# Side-chain swaps in a nanobody against an S24 family peptidase

The starting design is a 119-residue nanobody (VHH) modelled against an S24 family peptidase from an unclassified Nonomuraea. All structures and binding effects here are computed predictions, with no experimental measurement behind them.

Target sequence: MRVRVEGDSMRPGLLPGDWLLVRRSVPIRPGDVVVARLPGDPSRLIVKRAAWQGEDGWWLESDNQRASGRRDSWDFGPVTDVVGRVVLRYWPPRCHSPRRHSSRGHSPRRRAR

Starting nanobody: QVQLQESGGGLVQAGGSLRLSCAASGSISELNMVGWYRQAPGKLRELVAAIIRSGKTGYADSVKGRFTISRDNAKNTVYLQMNSLKAEDTAVYYCNARRREGDYAIEYWGQGTQVTVSS

Predicted structure:
């Protein structure tokens, strides 16, 4: 399954316009990035980090808590309709600064939490 | 603004119990989430239990079945009942609260309370 990131809730690791490969029907572990259906509007997909599995489903959190459109589990609680695990960000290439190449790529920014 | 004060930490033998309290200076009914984090020396801070406005709760696997989070809106206090304590539960425990204001989340932290479990 292929999904395009919209919005800033998963910055800095995932940016708007990023394309993700999502594997369905796989085990989810704490720390995985997942795609789920929004509670109350299952036509909408969300991309969040799985924090832990509760009794009533997975608790999902945004990596960027300052982002607008902050739809995660501390607004709507645990989520049962997890579509799959993000296994790869495959597009676009990370050629952001033409005079500077970061050998670290685009995901390695540390997040204090 | 909301201020959070933890209490109820201390030294306890393995298998024992403690109840932590997080008293808020403002109304906790306006908070979207209240949670308990813990941090052991040399480890990252981890969320161990949370309660949201609707009353739904969640627990980390490492504490599931042993810890219970609860809320008393009249007392503006959130509790963490910790039973069957293990040496691995030794940490500083922090109360955290989150409130939506317009498009932004405001986050509040307490100063922490030490829990030490002796074997």
């Amino acid at each position: 399954m292929r999904v395009r990131v919209e919005g800033d809730s998963m910055r800095p690791g995932l940016l708007p316009g990023d394309w993700l490969l999502v594997r369905r029907s796989v085990p989810i572990r704490p720390g995985d990035v997942v795609v789920a259906r929004l509670p109350g509007d299952p036509s909408r997909l969300i991309v969040k980090r799985a924090a832990w599995q509760g009794e009533d489903g997975w608790w999902l959190e945004s990596d960027n808590q300052r982002a607008s459109g902050r739809r995660d589990s501390w607004d709507f609680g645990p989520v049962t309709d997890v579509v799959g695990r993000v296994v790869l960000r495959y597009w676009p290439p990370r050629c952001h600064s033409p005079r500077r190449h970061s050998s670290r790529g685009h995901s390695p920014r540390r997040r204090a939490r | 603004q909301v201020q959070l004060q933890e209490s109820g930490g201390g030294l306890v033998q393995a298998g024992g119990s403690l109840r932590l309290s997080c008293a808020a200076s403002g109304s906790i009914s306006e908070l979207n989430m209240v949670g308990w984090y813990r941090q052991a020396p040399g480890k990252l801070r981890e969320l161990v239990a949370a309660i949201i406005r609707s009353g739904k709760t969640g627990y980390a696997d490492s504490v599931k079945g042993r810890f219970t989070i609860s809320r008393d809106n009249a007392k503006n206090t959130v509790y963490l009942q910790m039973n069957s304590l293990k040496a691995e539960d030794t940490a500083v425990y922090y109360c955290n609260a989150r409130r939506r204001e317009g498009d932004y989340a405001i986050e509040y932290w307490g100063q922490g309370t030490q829990v030490t479990v002796s074997s």

Numbering is sequential along each chain rather than by an antibody scheme. The binder's Met33 (CDR1), Ile52 (CDR2), Arg98 and Ala105 (both CDR3) surround the target's helical Trp74. On the target's strands, Trp59 meets binder Ile52, Trp52 meets framework Leu47 and the backbone of binder Tyr59, and Glu61 pairs with binder Arg98. Binder Arg100 reaches the target's Arg70 and Asp75.

## Step 1

With histidine in place of Arg100 in CDR3, the binder is predicted to hold the target far more loosely than the starting design does. The arginine forms a salt bridge with target Asp75 and a hydrogen bond to the backbone of target Arg70. Histidine, shorter and mostly uncharged, probably cannot supply both, and the variant has no reliable docked position.

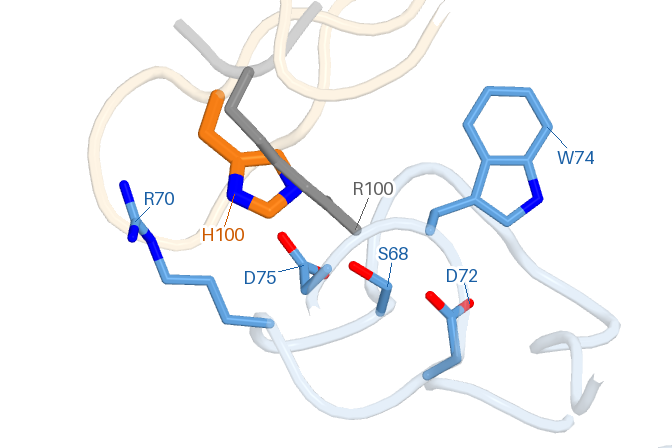
Histidine (orange) in place of Arg100 (gray), with target residues including Arg70, Trp74 and Asp75 in blue. The close-ups each come from a single predicted structure, whose polar contacts are dashed; the discussion ignores those that don't recur across predictions.

## Step 2

With histidine in place of Ile52 and tyrosine in place of Ala105, the modelled interaction loses much of its strength against the current lead, still the starting design. Both original side chains rest on target Trp74, and Ile52 also on target Trp59. Either new ring might crowd this surface, but no dependable complex emerges to show which.

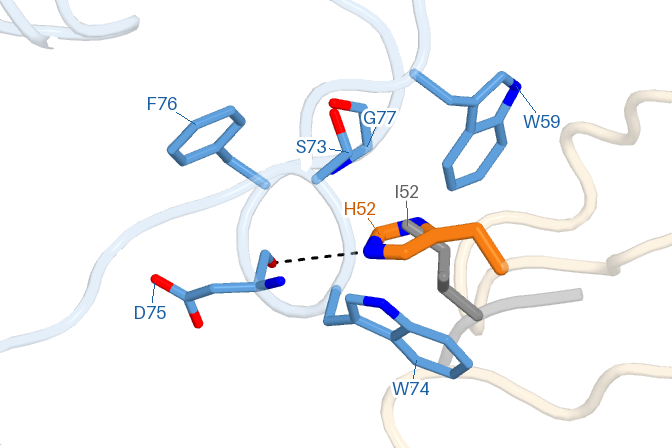
Histidine in place of Ile52, shown with target Trp59, Trp74 and Phe76.

## Step 3

With alanine in place of Tyr59 in CDR2, predicted binding is essentially unaffected, and the lead stands. The tyrosine hydrogen-bonds to target Trp52 through its backbone, whereas alanine only brushes that residue. The tyrosine ring apparently contributes little.

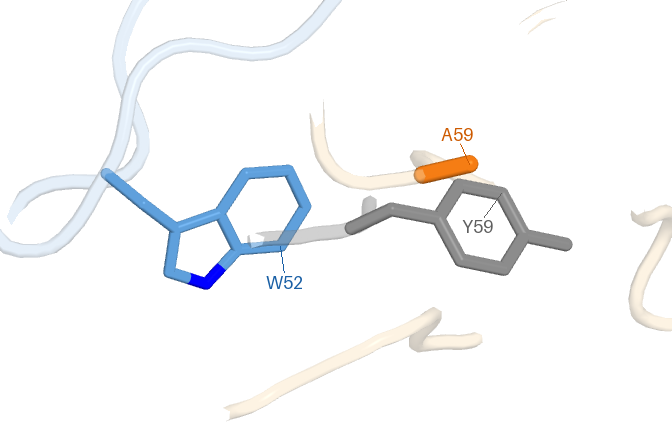
Alanine in place of Tyr59, shown with target Trp52.

## Step 4

Here asparagine goes in place of Met33 and glutamate in place of Ala105. Predicted binding is enhanced, and the variant becomes the current lead.

Both original residues simply lie against target Trp74. Asn33 now hydrogen-bonds to that tryptophan's backbone, and Glu105 forms a salt bridge with target Arg70. The binder's Leu47 and Ala50 also settle on Trp74, and its Lys56 bonds to the backbone of target Phe76, although Ile52 leaves target Trp59. Matching polar partners around the tryptophan plausibly helps, but the two swaps cannot be credited separately.

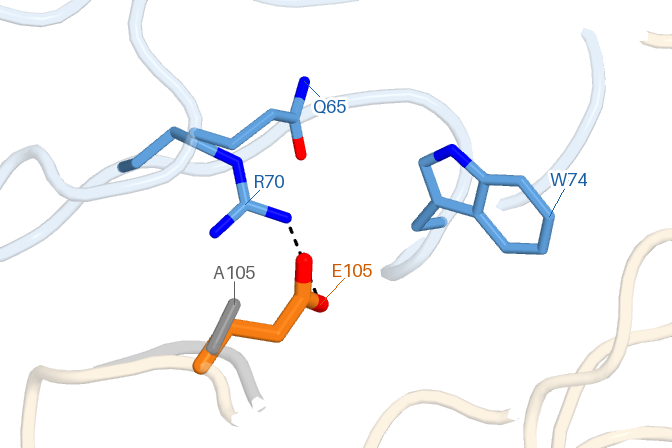
Glutamate in place of Ala105, shown with target Gln65, Arg70 and Trp74.

## Step 5

The binder bearing isoleucine in place of Val34 and phenylalanine in place of Tyr104 is expected to stick far worse than the current lead. Val34 in CDR1 only grazes target Trp74, and Tyr104 in CDR3 has no lasting partner. The variant cannot be placed with confidence, which these sparse contacts do not explain.

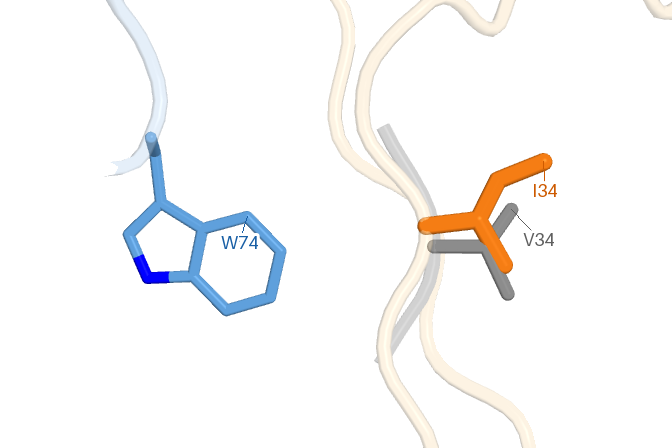
Isoleucine in place of Val34, shown with target Trp74.

## Step 6

With alanine in place of Tyr59 and glutamine in place of Glu107, the binder is predicted to hold on more tightly than the current lead, and both swaps are kept. Binder position 59 skims target Trp52 before and after. In CDR3, Glu107 has no regular partner, while Gln107 lightly touches target Gln65.

Alanine alone was neutral in step 3, which hints at a benefit from removing the glutamate's charge. That test used an earlier lead, however, and the contacts leave the gain unexplained.

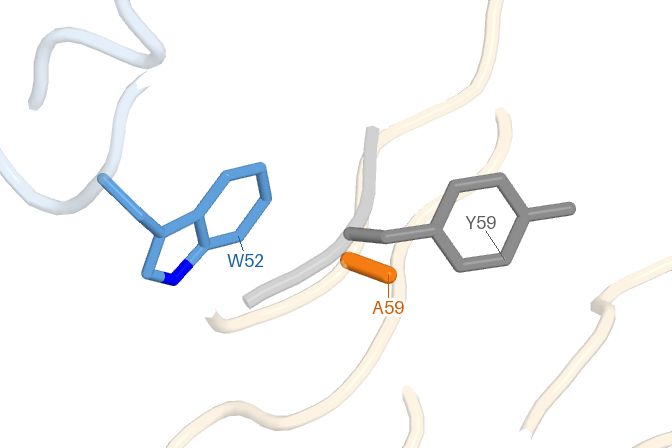
Alanine in place of Tyr59, shown with target Trp52.

## Step 7

With serine in place of Gly58 in CDR2, the modelled interaction gains strength, giving a new lead. Glycine hardly reaches target Trp52. Serine hydrogen-bonds to it and fits against both it and target Trp59, while binder Ile52 regains its contact with Trp59. A small side chain with a hydroxyl seems to fill unused space beside the two rings.

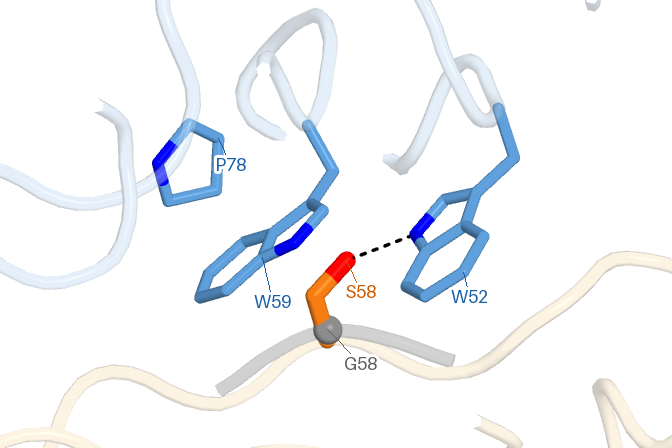
Serine in place of Gly58, shown with target Trp52, Trp59 and Pro78.

## Step 8

With valine in place of Ile52 and threonine in place of Arg98, predicted binding suffers greatly, and neither swap is kept. Valine, one carbon smaller, retains target Trp59 and Trp74 but loses Phe76. In the current lead, binder Arg98 hydrogen-bonds to target Gln65 and lies along Trp74, close to the like charge of target Arg70. Threonine makes no persistent contact, so lost reach at either position could contribute.

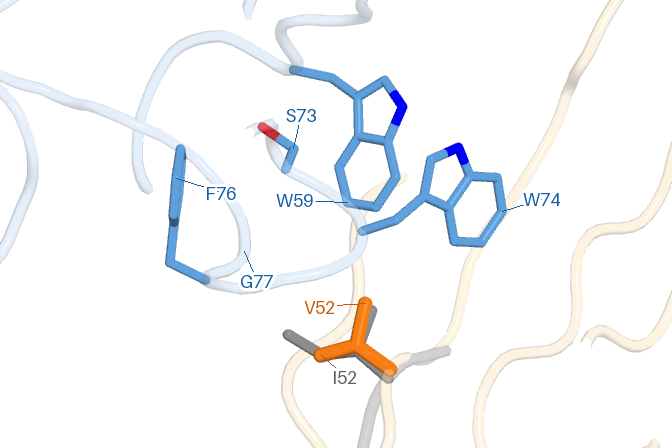
Valine in place of Ile52, shown with target Trp59, Trp74 and Phe76.

## Step 9

Histidine in place of Arg98 is examined alone. It diminishes predicted binding, and the lead stands. Histidine stays on target Trp74 but hydrogen-bonds to target Arg70 instead of Gln65. The close approach of binder positions 98 and 100 to Arg70 as like charges also disappears. Arginine's bond to Gln65 and its long, flat-ended side chain therefore seem worth more than any repulsion costs.

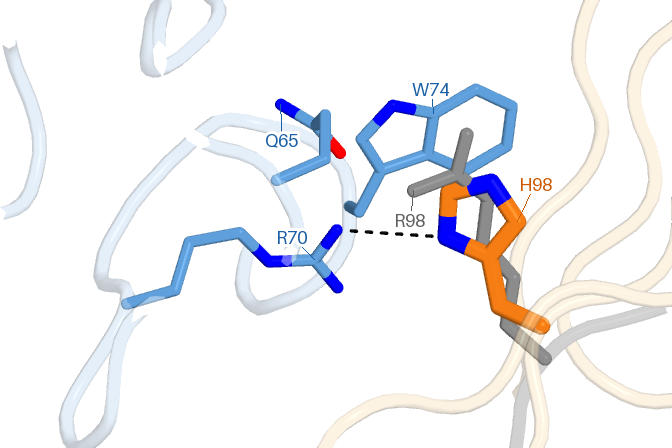
Histidine in place of Arg98, shown with target Gln65, Arg70 and Trp74.

## Step 10

The binder bearing phenylalanine in place of Gly35 and methionine in place of Ile52 is expected to stick far worse than the current lead. Gly35 in CDR1 sits at the edge of target Trp74, where a ring may not fit. Flexible methionine may also match target Trp59, Trp74 and Phe76 less well than branched isoleucine. Without a trustworthy complex, both reasons remain conjecture.

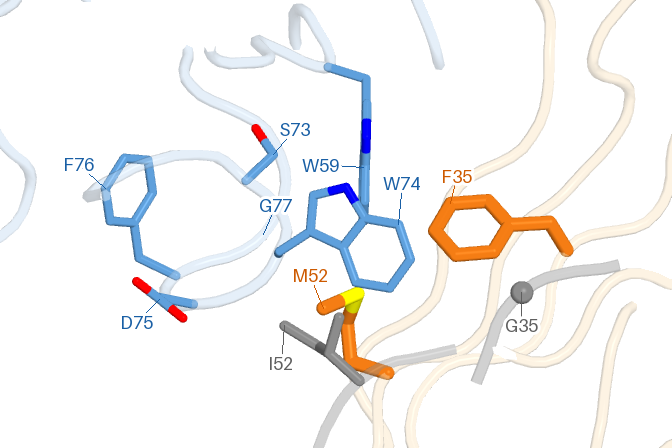
Phenylalanine in place of Gly35 and methionine in place of Ile52, shown with target Trp59, Trp74 and Phe76.

## Step 11

With isoleucine in place of Arg98, the binder is predicted to hold on far more loosely than the current lead. Isoleucine still meets target Trp74 but cannot hydrogen-bond to target Gln65. The loss exceeds that with histidine, which retains a polar contact, suggesting that hydrophobic contact alone is insufficient here.

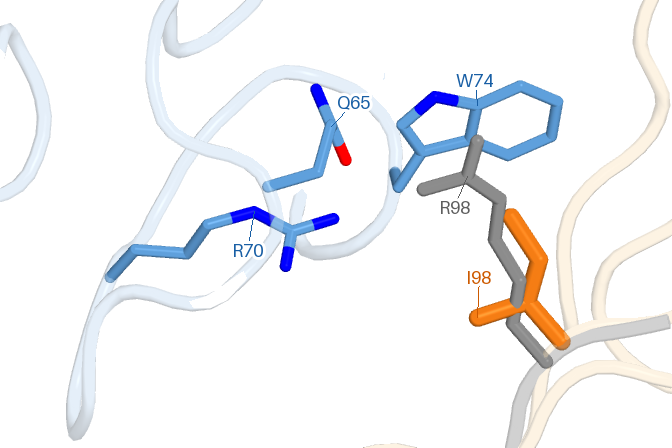
Isoleucine in place of Arg98, shown with target Gln65, Arg70 and Trp74.

## Step 12

With leucine in place of Gly35 and methionine in place of Arg98, the modelled interaction weakens sharply against the current lead. Leucine adds bulk beside target Trp74, and methionine lacks the polar tip that bonds to target Gln65. Either could be responsible, and no convincing binding position is found.

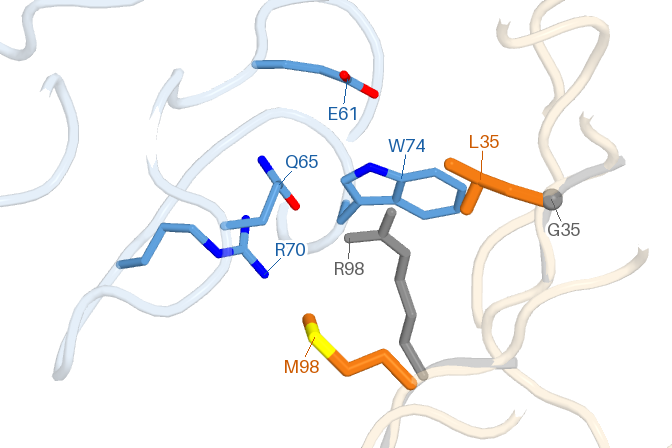
Leucine in place of Gly35 and methionine in place of Arg98, laid onto the earlier design's pose beside target Glu61, Gln65, Arg70 and Trp74.

## Step 13

With valine in place of Arg98 and tyrosine in place of Glu105, predicted binding suffers heavily, and the lead stands. Valine keeps target Trp74 but loses Gln65. Tyrosine gives up the salt bridge with target Arg70, instead leaning on that residue and hydrogen-bonding to target Asp75.

The binder's Lys64, Asp103 and Tyr104 pick up the target's Glu55, Ser68 and Arg66, respectively, while binder Asn33 loses its bond to the Trp74 backbone. The new peripheral contacts apparently cannot replace the central ones.

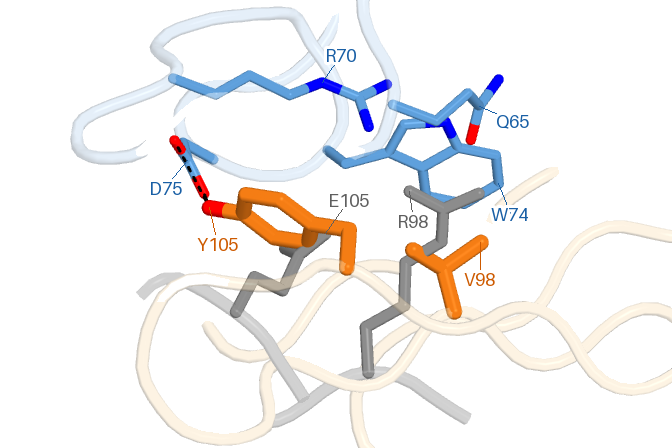
Valine in place of Arg98 and tyrosine in place of Glu105, shown with target Gln65, Arg70, Trp74 and Asp75.

## Step 14

Here aspartate goes in place of Ile52 and leucine in place of Ala59. Predicted binding is greatly diminished, and both are dropped. Aspartate loses hold of target Trp59, Trp74 and Phe76, as might be expected of a charge facing aromatic rings. The binder's hydrogen bonds from positions 58 and 59 to target Trp52 also vanish. Its Tyr37 and Tyr104 newly meet target Trp74 and Ser68, seemingly without compensating.

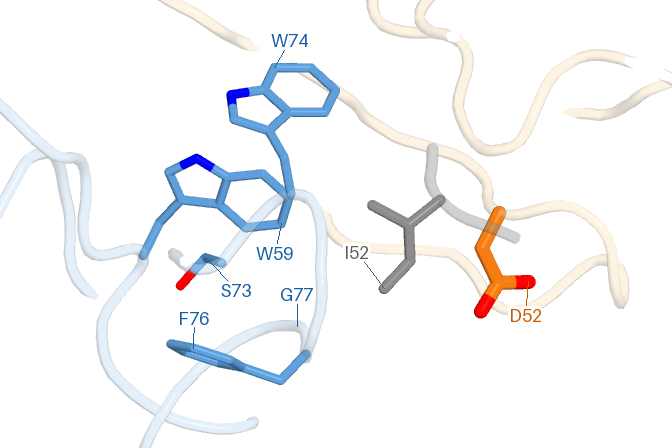
Aspartate in place of Ile52, shown with target Trp59, Trp74 and Phe76.

## Step 15

The binder bearing aspartate in place of Asn33 and valine in place of Ile52 is expected to stick worse than the current lead. Aspartate lacks asparagine's donor amide, loses the bond to the backbone of target Trp74 and keeps only marginal contact. Valine again misses target Phe76. Their separate costs are unknown.

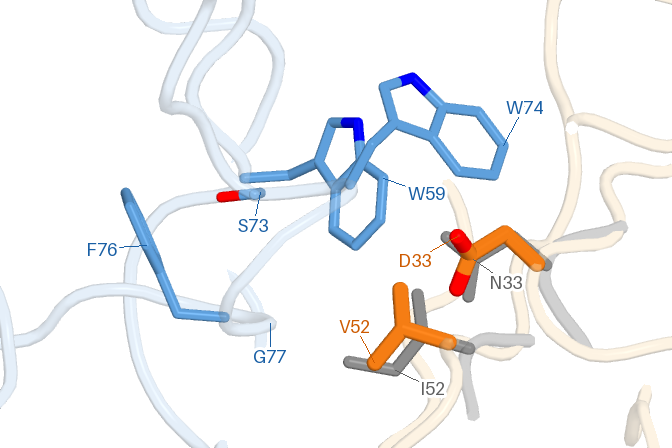
Aspartate in place of Asn33 and valine in place of Ile52, shown with target Trp59, Trp74 and Phe76.

## Step 16

With leucine in place of Ala59, the binder is predicted to hold on about as tightly as the current lead, which is retained. The hydrogen bond to target Trp52 survives, presumably because it uses the binder's backbone, and binder Tyr104 gains contact with target Ser68. This tolerance points to Asp52 as the main liability in step 14.

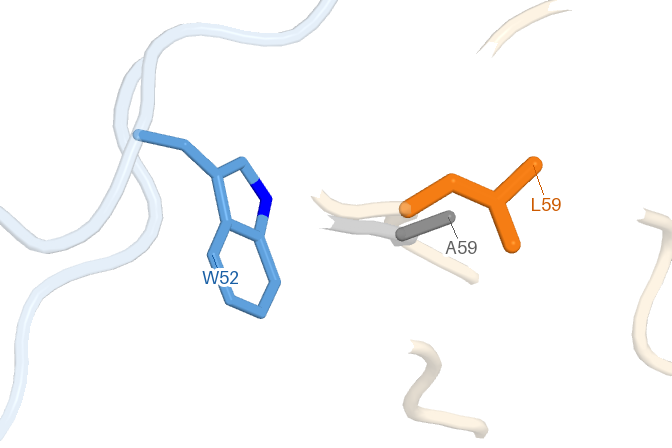
Leucine in place of Ala59, shown with target Trp52.

## Step 17

With lysine in place of Tyr104, the modelled interaction keeps about the strength of the current lead, and the swap is not adopted. Neither side chain engages the target consistently, which probably explains the indifference.

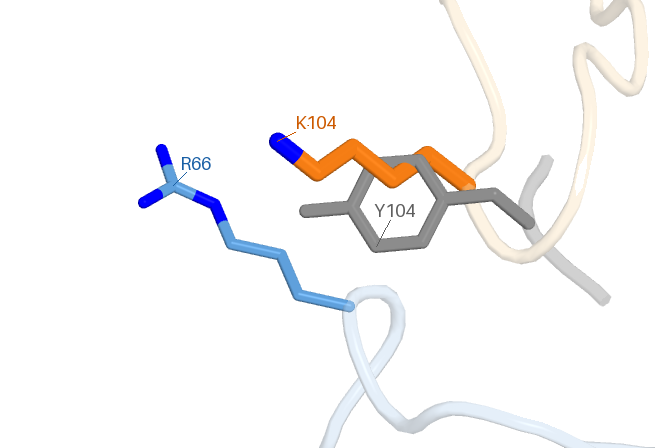
Lysine in place of Tyr104, shown with target Arg66.

## The resulting design

The best design comes from step 7 and carries Asn33, Ser58, Ala59, Glu105 and Gln107. Its interface is confidently modelled, and its predicted binding far exceeds that of the start.

Final nanobody: QVQLQESGGGLVQAGGSLRLSCAASGSISELNNVGWYRQAPGKLRELVAAIIRSGKTSAADSVKGRFTISRDNAKNTVYLQMNSLKAEDTAVYYCNARRREGDYEIQYWGQGTQVTVSS

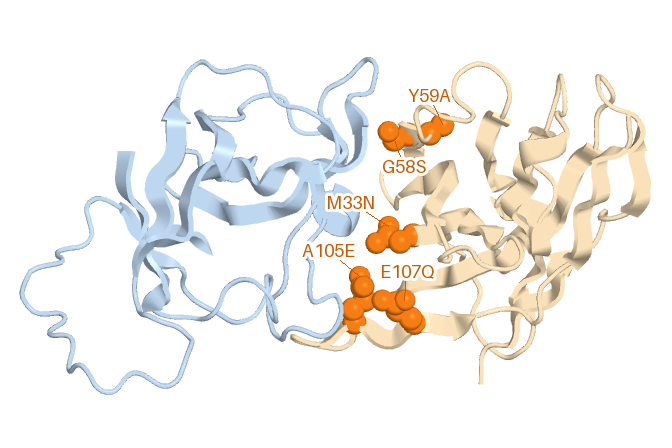
The whole final complex, with the target pale blue, the binder pale orange and the side chains that differ from the start as orange spheres.

## What the target wants from a binder

The predictions favor close nonpolar coverage of the target's Trp52, Trp59, Trp74 and Phe76, shared among the binder's Leu47, Ala50 and Ile52. A small hydrogen-bonding serine at binder position 58 adds to this fit. Position 59 works through its backbone and accepts varied side chains, while position 104 tolerates lysine.

Around that core, they favor specific polar partners: binder Arg98 for target Gln65 and the Trp74 ring, and binder Arg100 for target Asp75 and the Arg70 backbone. Binder Asn33 for the Trp74 backbone and Glu105 for the Arg70 side chain are favored as a pair.

They disfavor shortening either binder arginine or making position 98 purely hydrophobic. Every variant that replaces Ile52 or enlarges Gly35 also fares worse, although each carries a second swap, so those cautions are less certain.